Engineer: The target is beta-L-arabinobiosidase (hypBA2) from Bifidobacterium longum subsp. longum, possibly just one domain, and the binder is an antibody Fv.

Target: TNVDSASKSTTNVAKDADVTGTTYAEKDTNYPAKNAVDGKTVMESFWGTKGSENKTDTLNIKFKDGKQKIDDIRLYFYQSSSSQTISGYAEPANYKLEYQKDDGTWAPIADQVRTPNYAGANYNRIQFTPVETTTIRVTFTPQAGMAVGVKEIEAYNT

Starting design: VH: QVQLVQSGAEVKKPGASVKVSCKAFGYTFTGHALHWVRQAPGQGLEWVGWINPNSGDTNYAQKFQGRVTMTRDTSISTAYMELSRLRSDDTAVYYCARVRWGYDAFDIWGQGTMVTVSS VL: DIQMTQSPSSVSASVGDRVTIACRASESISSYLNWYQQRPGKAPQLLIYAASRLQSGVPSRFSGSGSGTDFTLTINSLQPEDFATYYCQQSWYYPWTFGGGTKLEIK

A model of the two together, with the target as the first chain:
């Protein structure tokens, strides 16, 4: 159906997505990639890259229900505090949002409005010109000496 | 109108330091990363590093680590790049440039500041 | 570091000609490839971002293509004002790096 006339949705299409293709995934961490799509934004459920020697790490999100129209992504970062036993995590220095085109190649998501503009310590909302895709990925550049923890990534058609 | 205006040309001797300023107009200064790029005479472009004007966090190219310091004064929407222990091969035009979020492209450039290092 | 190899280093062409400039990354940069035009004595200006998207105010005779490691800037129907040096630049990860430049001379 035409996306201009379609009803907006409050359904998070990234929930329980296939995270195959994520770098520094299950075997290398106690905080596996599936934690970023389990629908929980709490501190004990996150994908963590501590120990990664990669310059960047990529979270790959293949929607369980196939091609979706989305225009709104929400990212929740884990940040360590002095009162917690899990240390060494902070929001990334930068993150890159891409969608997979029908020909299998990747493109940056266009016309992004980020709130906040920099990676925020917890909640980040990214609104953009709608795309239709089966798969998104987010590539994180960590702050020096830190690792990236992603509590959740959500995707909506708002 | 969105623009970046840099301080004037500098002539320095080897071993000295230089501090170049970059003042932002027409946009929220703290809302965009600011990068520094240099160009030696007749040569290509070389990335020096960046500053987050909101937090003050910086990231420097390895070859400048220990010699470059990037700072800002948010009250006057101005960023600074200081390069110390200058040598003749630091002779270059130094540009500040704003990054367009999401695409990570330099959409606004300052006019450049020529720094000449000669004995 | 990601090395950006740009070719040719220089080209002479006539007004009205079509010119193609190539840029190759030493590893995949997805589509985070930008093109800049630098006229003599001036700061660089953004032409193309995200490999193929035209910056506002840039004439439609400029176009970009490619993804992964191989990218192309094409200039159709060259104009006298296109005399400049062109740089590709990757913004995939730090340090951000530029190609060596292509100097375009108009006959």
């Amino acid at each position: 159906t035409n996306v201009d006339s379609a009803s907006k949705s409050t359904t998070n299409v990234a929930k329980d997505a296939d995270v195959t293709g994520t770098t520094y995934a299950e075997k290398d961490t106690n905080y596996p990639a599936k934690n970023a799509v389990d629908g929980k934004t709490v501190m004990e459920s996150f994908w963590g890259t501590k120990g990664s020697e990669n310059k960047t790490d990529t979270l790959n999100i293949k929607f369980k229900d196939g091609k979706q129209k989305i225009d709104d992504i929400r990212l929740y970062f884990y940040q360590s505090s002095s009162s917690q036993t899990i240390s060494g995590y902070a929001e990334p220095a930068n993150y890159k949002l891409e969608y997979q085109k029908d020909d299998g190649t990747w493109a940056p998501i266009a016309d992004q409005v980020r709130t906040p503009n920099y990676a925020g310590a917890n909640y980040n909302r990214i609104q953009f010109t709608p795309v239709e895709t089966t798969t998104i990925r987010v590539t994180f550049t960590p702050q020096a000496g830190m690792a990236v923890g992603v509590k959740e990534i959500e995707a909506y058609n708002t | 109108q969105v623009q970046l205006v840099q301080s004037g040309a500098e002539v320095k001797k080897p071993g000295a330091s230089v501090k170049v300023s970059c003042k932002a107009f027409g946009y929220t200064f703290t809302g965009h990363a600011l990068h520094w790029v240099r160009q030696a005479p007749g040569q290509g472009l070389e990335w020096v590093g960046w500053i987050n004007p909101n937090s003050g966090d910086t990231n420097y190219a390895q070859k400048f680590q220990g010699r470059v310091t990037m700072t800002r004064d948010t009250s006057i929407s101005t960023a600074y790049m200081e390069l110390s222990r200058l040598r003749s091969d630091d002779t270059a035009v130094y540009y500040c440039a704003r990054v367009r979020w999401g695409y990570d492209a330099f959409d606004i450039w300052g006019q450049g500041t020529m720094v000449t290092v000669s004995s | 570091d990601i090395q950006m190899t740009q070719s040719p280093s220089s080209v002479s062409a006539s007004v009205g000609d079509r010119v193609t400039i190539a840029c190759r990354a030493s590893e995949s940069i997805s589509s985070y490839l930008n093109w800049y035009q630098q006229r003599p004595g001036k700061a660089p200006q953004l032409l193309i971002y995200a490999a193929s998207r035209l910056q506002s105010g840039v004439p439609s005779r400029f176009s970009g293509s490619g993804s992964g490691t191989d990218f192309t800037l094409t200039i159709n129907s060259l104009q006298p004002e296109d005399f400049a040096t062109y740089y590709c630049q990757q913004s995939w990860y730090y340090p951000w790096t530029f190609g060596g430049g292509t100097k375009l001379e108009i006959k």

Where is the site?

Analyst: It spans target strands bearing Lys96, Glu98 and Pro108, and loops that include Asn117 and Tyr118. Binder residues are labelled heavy or light, numbered sequentially along each chain. Every structure, gain, loss and neutral result here is a computational estimate, not a measurement.

Engineer: Tell me whether the mutant with heavy Ala33Gly and light Trp92Tyr gains or loses affinity.

Analyst: It loses a little predicted affinity, so the starting design stays. Heavy Gly33 adds a backbone hydrogen bond to target Tyr118. However, light Trp92 lies against target Lys96, Glu98 and Thr139, and the smaller tyrosine keeps only Lys96, which may outweigh that bond.

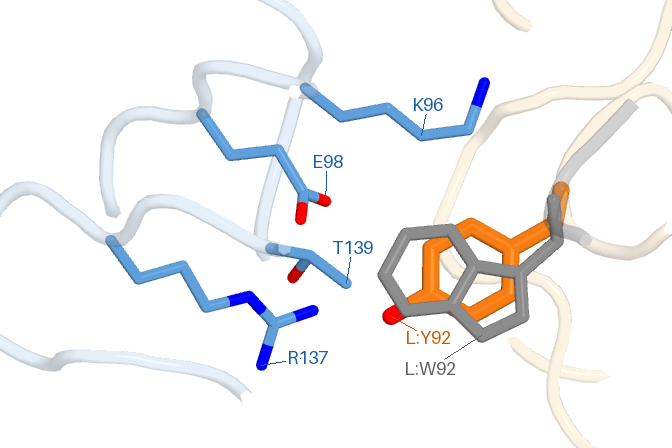
Light Trp92Tyr near target Lys96, Glu98 and Thr139, with the old side chain gray, the new one orange and target residues blue. Dashes in these pictures mark polar contacts in a single prediction; some don't hold up in repeat predictions, and the text doesn't count them.

Engineer: With heavy Gly102Ala and light Trp96Tyr, is binding tighter or looser?

Analyst: Tighter, by prediction, making this the best design so far. Alanine's methyl settles against target Gln112, which glycine only grazes, and may also stiffen the loop. Light Tyr96 just reaches target Asn94 and Lys96. Three hydrogen bonds involving backbone appear elsewhere, while a salt bridge and some packing go. Either replacement could be responsible.

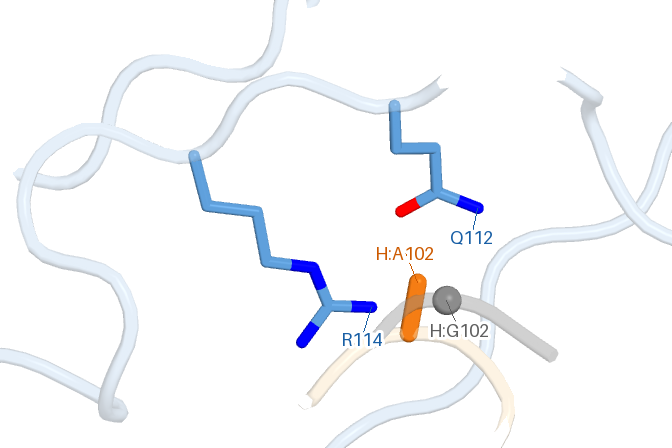
Heavy Gly102Ala near target Gln112 and Arg114.

Engineer: Should I expect heavy Asn54Tyr, heavy Ala102Gly and light Tyr96Trp to boost binding?

Analyst: No, expect a probable decline, so none is kept. Heavy Tyr54 still touches target Tyr118 but lacks asparagine's hydrogen bond. The pose shifts, and the alanine's packing and those three new bonds disappear.

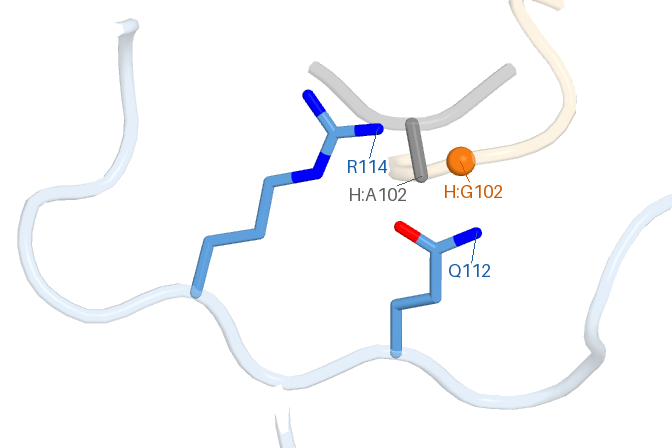
Heavy Ala102Gly beside target Gln112 and Arg114.

Engineer: Do heavy Gly31His, heavy Asn54Trp and light Tyr32Val weaken or strengthen binding?

Analyst: They greatly weaken predicted binding and are dropped. The original heavy residues hydrogen-bond to target Asn117 and Tyr118, while light Tyr32 covers target Lys96, Glu98 and Pro108. Valine probably cannot span that patch, but the mutant has no reliable placement, leaving the cause uncertain.

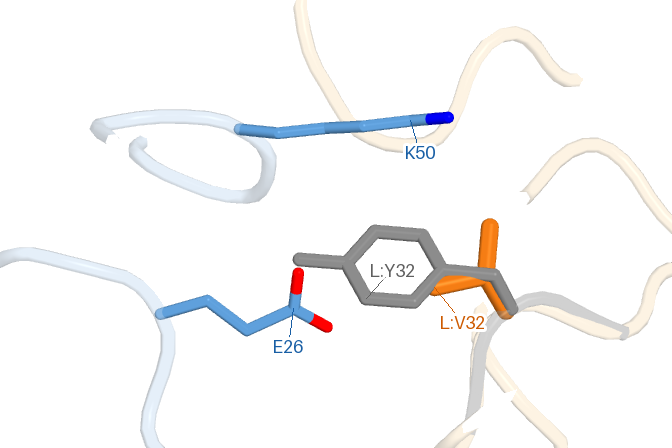
Light Tyr32Val, with the old binder overlaid on the new pose, near target Glu26 and Lys50.

Engineer: Rank the mutant with heavy Asp104Leu, light Tyr32Gln and light Ser91Gln against the best design so far.

Analyst: The best design so far is predicted to be far stronger, and stays. In it, heavy Asp104 brushes target Asn94, and both light residues engage target Lys96. Losing the light Tyr32 ring is again a suspect, but the new pose is too doubtful to read contacts from.

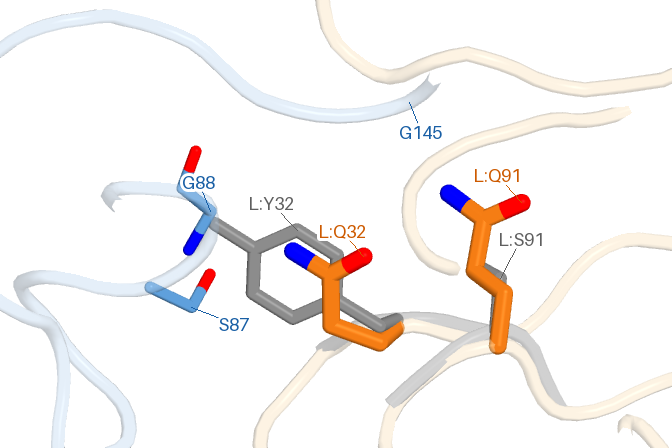
Light Tyr32Gln and Ser91Gln, with the old binder overlaid on the new pose, near target Ser87, Gly88 and Gly145.

Engineer: Tell me whether heavy Asn59Tyr, heavy Ala102Gly and light Tyr96Trp gain or lose affinity.

Analyst: They probably lose modelled affinity and are set aside. Heavy Tyr59 makes a new contact with target Ala93, but the two reversions largely restore the starting contacts, giving up the alanine's packing and the three bonds. The added ring apparently does not compensate.

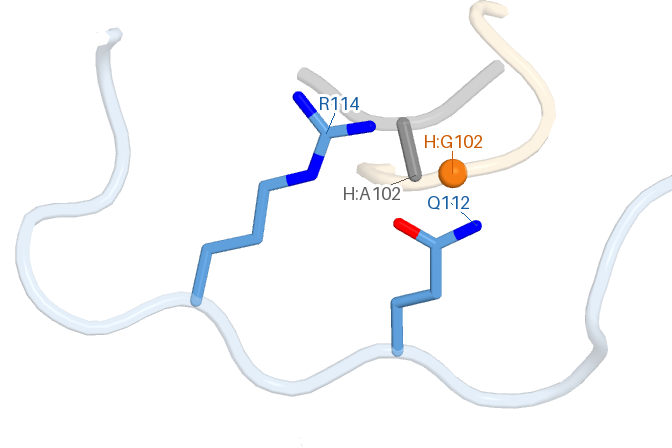
Heavy Ala102Gly with target Gln112 and Arg114.

Engineer: Would heavy Asp57Asn, heavy Arg100Tyr and light Tyr93Thr make binding tighter or looser?

Analyst: Slightly tighter, as computed, and all three carry forward. Heavy Asp57 sits near the similarly negative target Glu91; neutral asparagine plausibly relieves that repulsion, and it hydrogen-bonds to target Gln143. Heavy Tyr100 just reaches target Gln112. Light Thr93 gives up most of tyrosine's packing, while the neighbouring light Tyr94 backbone bonds to target Lys55.

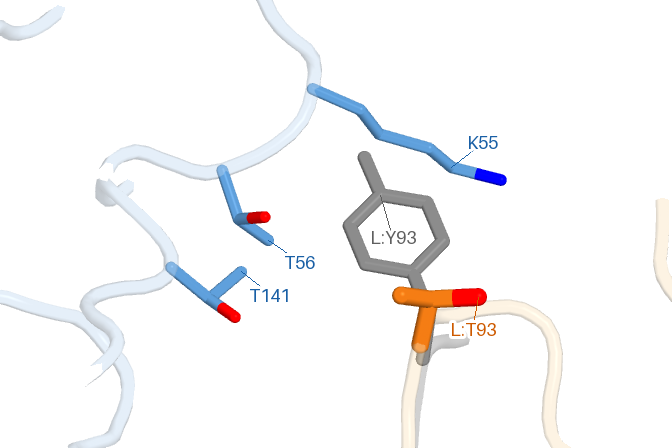
Light Tyr93Thr near target Lys55, Thr56 and Thr141.

Engineer: Should I expect light Trp92Asp to boost binding?

Analyst: No, expect a steep decline, so tryptophan stays. Its broad ring covers target Lys96, Glu98 and Thr139, whereas aspartate hardly meets Lys96. An acid might seem suited to that lysine, but it sacrifices packing and may repel target Glu98.

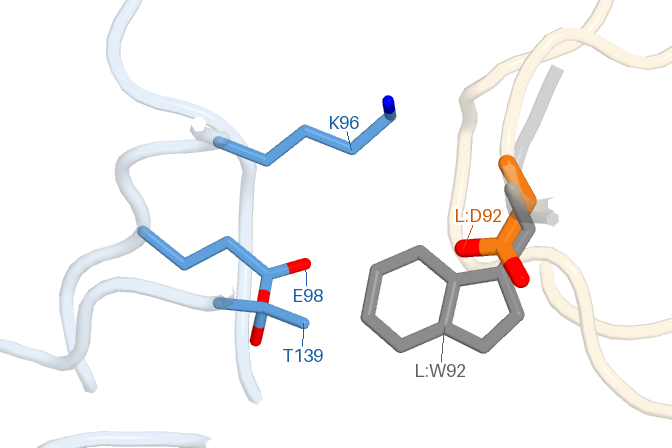
Light Trp92Asp near target Lys96, Glu98 and Thr139.

Engineer: Does heavy Trp101His weaken or strengthen binding?

Analyst: Neither; predicted binding is steady, and tryptophan remains. Both rings rest against target Asn117 and Tyr118, so the smaller one seems sufficient here.

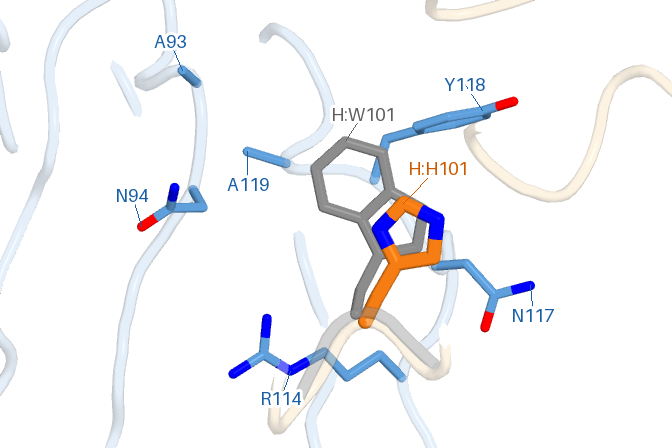
Heavy Trp101His near target Asn94, Asn117 and Tyr118.

Engineer: Rank heavy His32Tyr against the best design so far.

Analyst: They look equivalent in the prediction, so it is not adopted. Either side chain only skims target Asn117. Heavy Tyr100 and Trp101 gain hydrogen bonds while light Tyr94 loses one, with no evident net benefit.

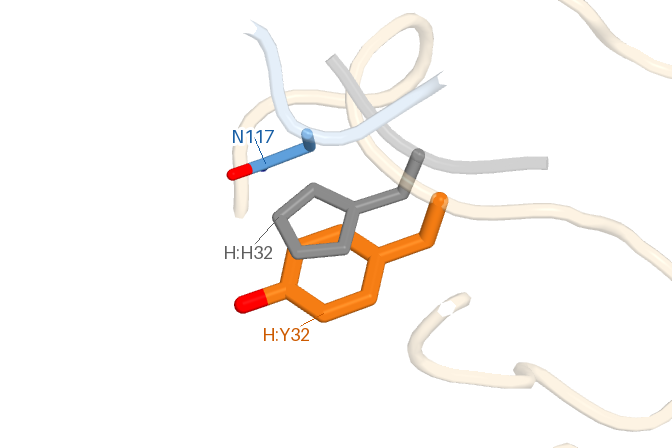
Heavy His32Tyr beside target Asn117.

Engineer: Tell me whether heavy Asn52Tyr with heavy Ala102Gly gains or loses affinity.

Analyst: It loses predicted affinity and is discarded. Heavy Tyr52 makes fuller contact with target Tyr118, but glycine gives up the packing against target Gln112, and heavy Asn57 loses its bond to target Gln143. Light Tyr96 is retained this time, which suggests, without proving, that the alanine itself matters.

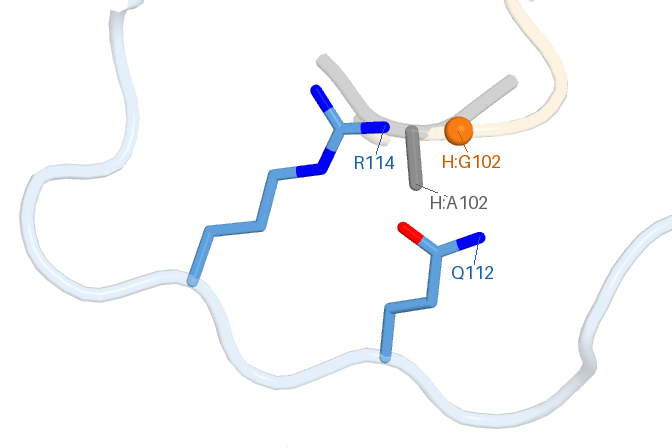
Heavy Ala102Gly next to target Gln112 and Arg114.

Engineer: With heavy Gly31Ser, heavy His32Tyr and light Arg53Trp, is binding tighter or looser?

Analyst: Tighter in the model, and this becomes the best design so far. Light Arg53 touches target Ala110; tryptophan also covers target Pro108, a nonpolar surface suited to a flat ring. The replaced heavy positions lose contact with target Asn117, including a backbone hydrogen bond, while heavy Tyr100 and Trp101 gain bonds. Since heavy His32Tyr alone is neutral, light Trp53 is a plausible contributor, though it is not separated from heavy Ser31.

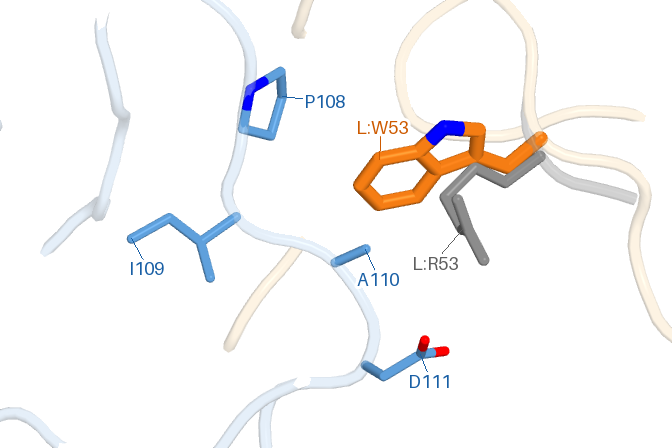
Light Arg53Trp near target Pro108 and Ala110.

Engineer: Should I expect light Trp53Met to boost binding?

Analyst: No, expect little change, so tryptophan is retained. Methionine keeps the contact with target Ala110, and light Ala50 picks up target Pro108. A flexible nonpolar side chain apparently serves too.

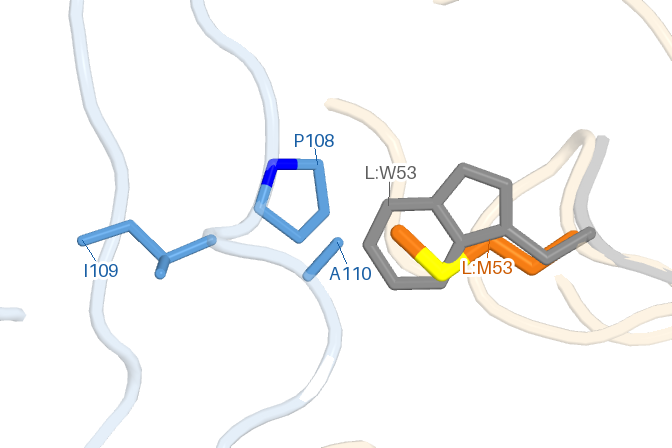
Light Trp53Met near target Pro108, Ile109 and Ala110.

Engineer: Do heavy Asn52Val, heavy Tyr103Thr and light Tyr32Arg weaken or strengthen binding?

Analyst: They sharply weaken computed binding and are rejected. Heavy Asn52 only grazes target Tyr118, but heavy Tyr103 bonds to the target backbone at Ile109, Asp111 and Gln112, probably beyond threonine's reach. Light Arg32 also swaps a ring for a charge that target Lys96 could repel. With no trustworthy pose, these remain inferences.

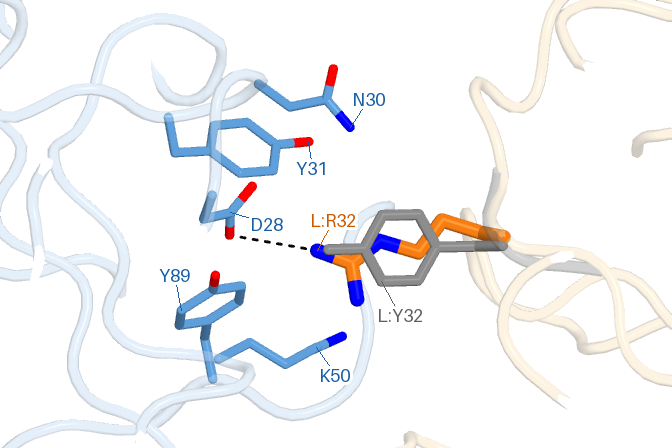
Light Tyr32Arg, with the old binder overlaid on the new pose, near target Asp28, Tyr31 and Tyr89.

Engineer: Which design is best overall?

Analyst: The one carrying heavy Gly31Ser, His32Tyr, Asp57Asn, Arg100Tyr and Gly102Ala, plus light Arg53Trp, Tyr93Thr and Trp96Tyr. It is predicted to bind far better than the start, with a confidently modelled interface.

Final design: VH: QVQLVQSGAEVKKPGASVKVSCKAFGYTFTSYALHWVRQAPGQGLEWVGWINPNSGNTNYAQKFQGRVTMTRDTSISTAYMELSRLRSDDTAVYYCARVYWAYDAFDIWGQGTMVTVSS VL: DIQMTQSPSSVSASVGDRVTIACRASESISSYLNWYQQRPGKAPQLLIYAASWLQSGVPSRFSGSGSGTDFTLTINSLQPEDFATYYCQQSWTYPYTFGGGTKLEIK

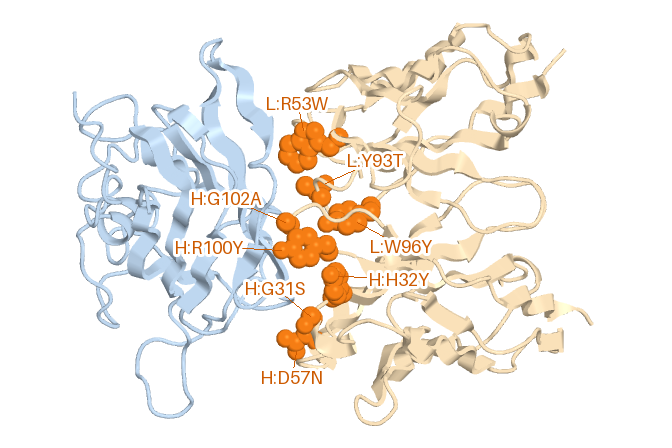
The final complex, with the target pale blue, the binder pale orange and side chains that differ from the start as orange spheres.

Engineer: What does this target want from a binder?

Analyst: The predictions favor broad aromatics over target Lys96 and Glu98: light Trp92 most clearly, and light Tyr32 judging from combined replacements. They also favor small heavy Ala102 against target Gln112, heavy Tyr103 reaching the nearby backbone, and neutral hydrogen-bonding asparagines at heavy 54 and 57. Light 53 accepts nonpolar tryptophan or methionine, and heavy 101 accepts tryptophan or histidine. They argue against an acid at light 92 and, less directly, against glycine at heavy 102 or removing the rings at light 32 and heavy 103.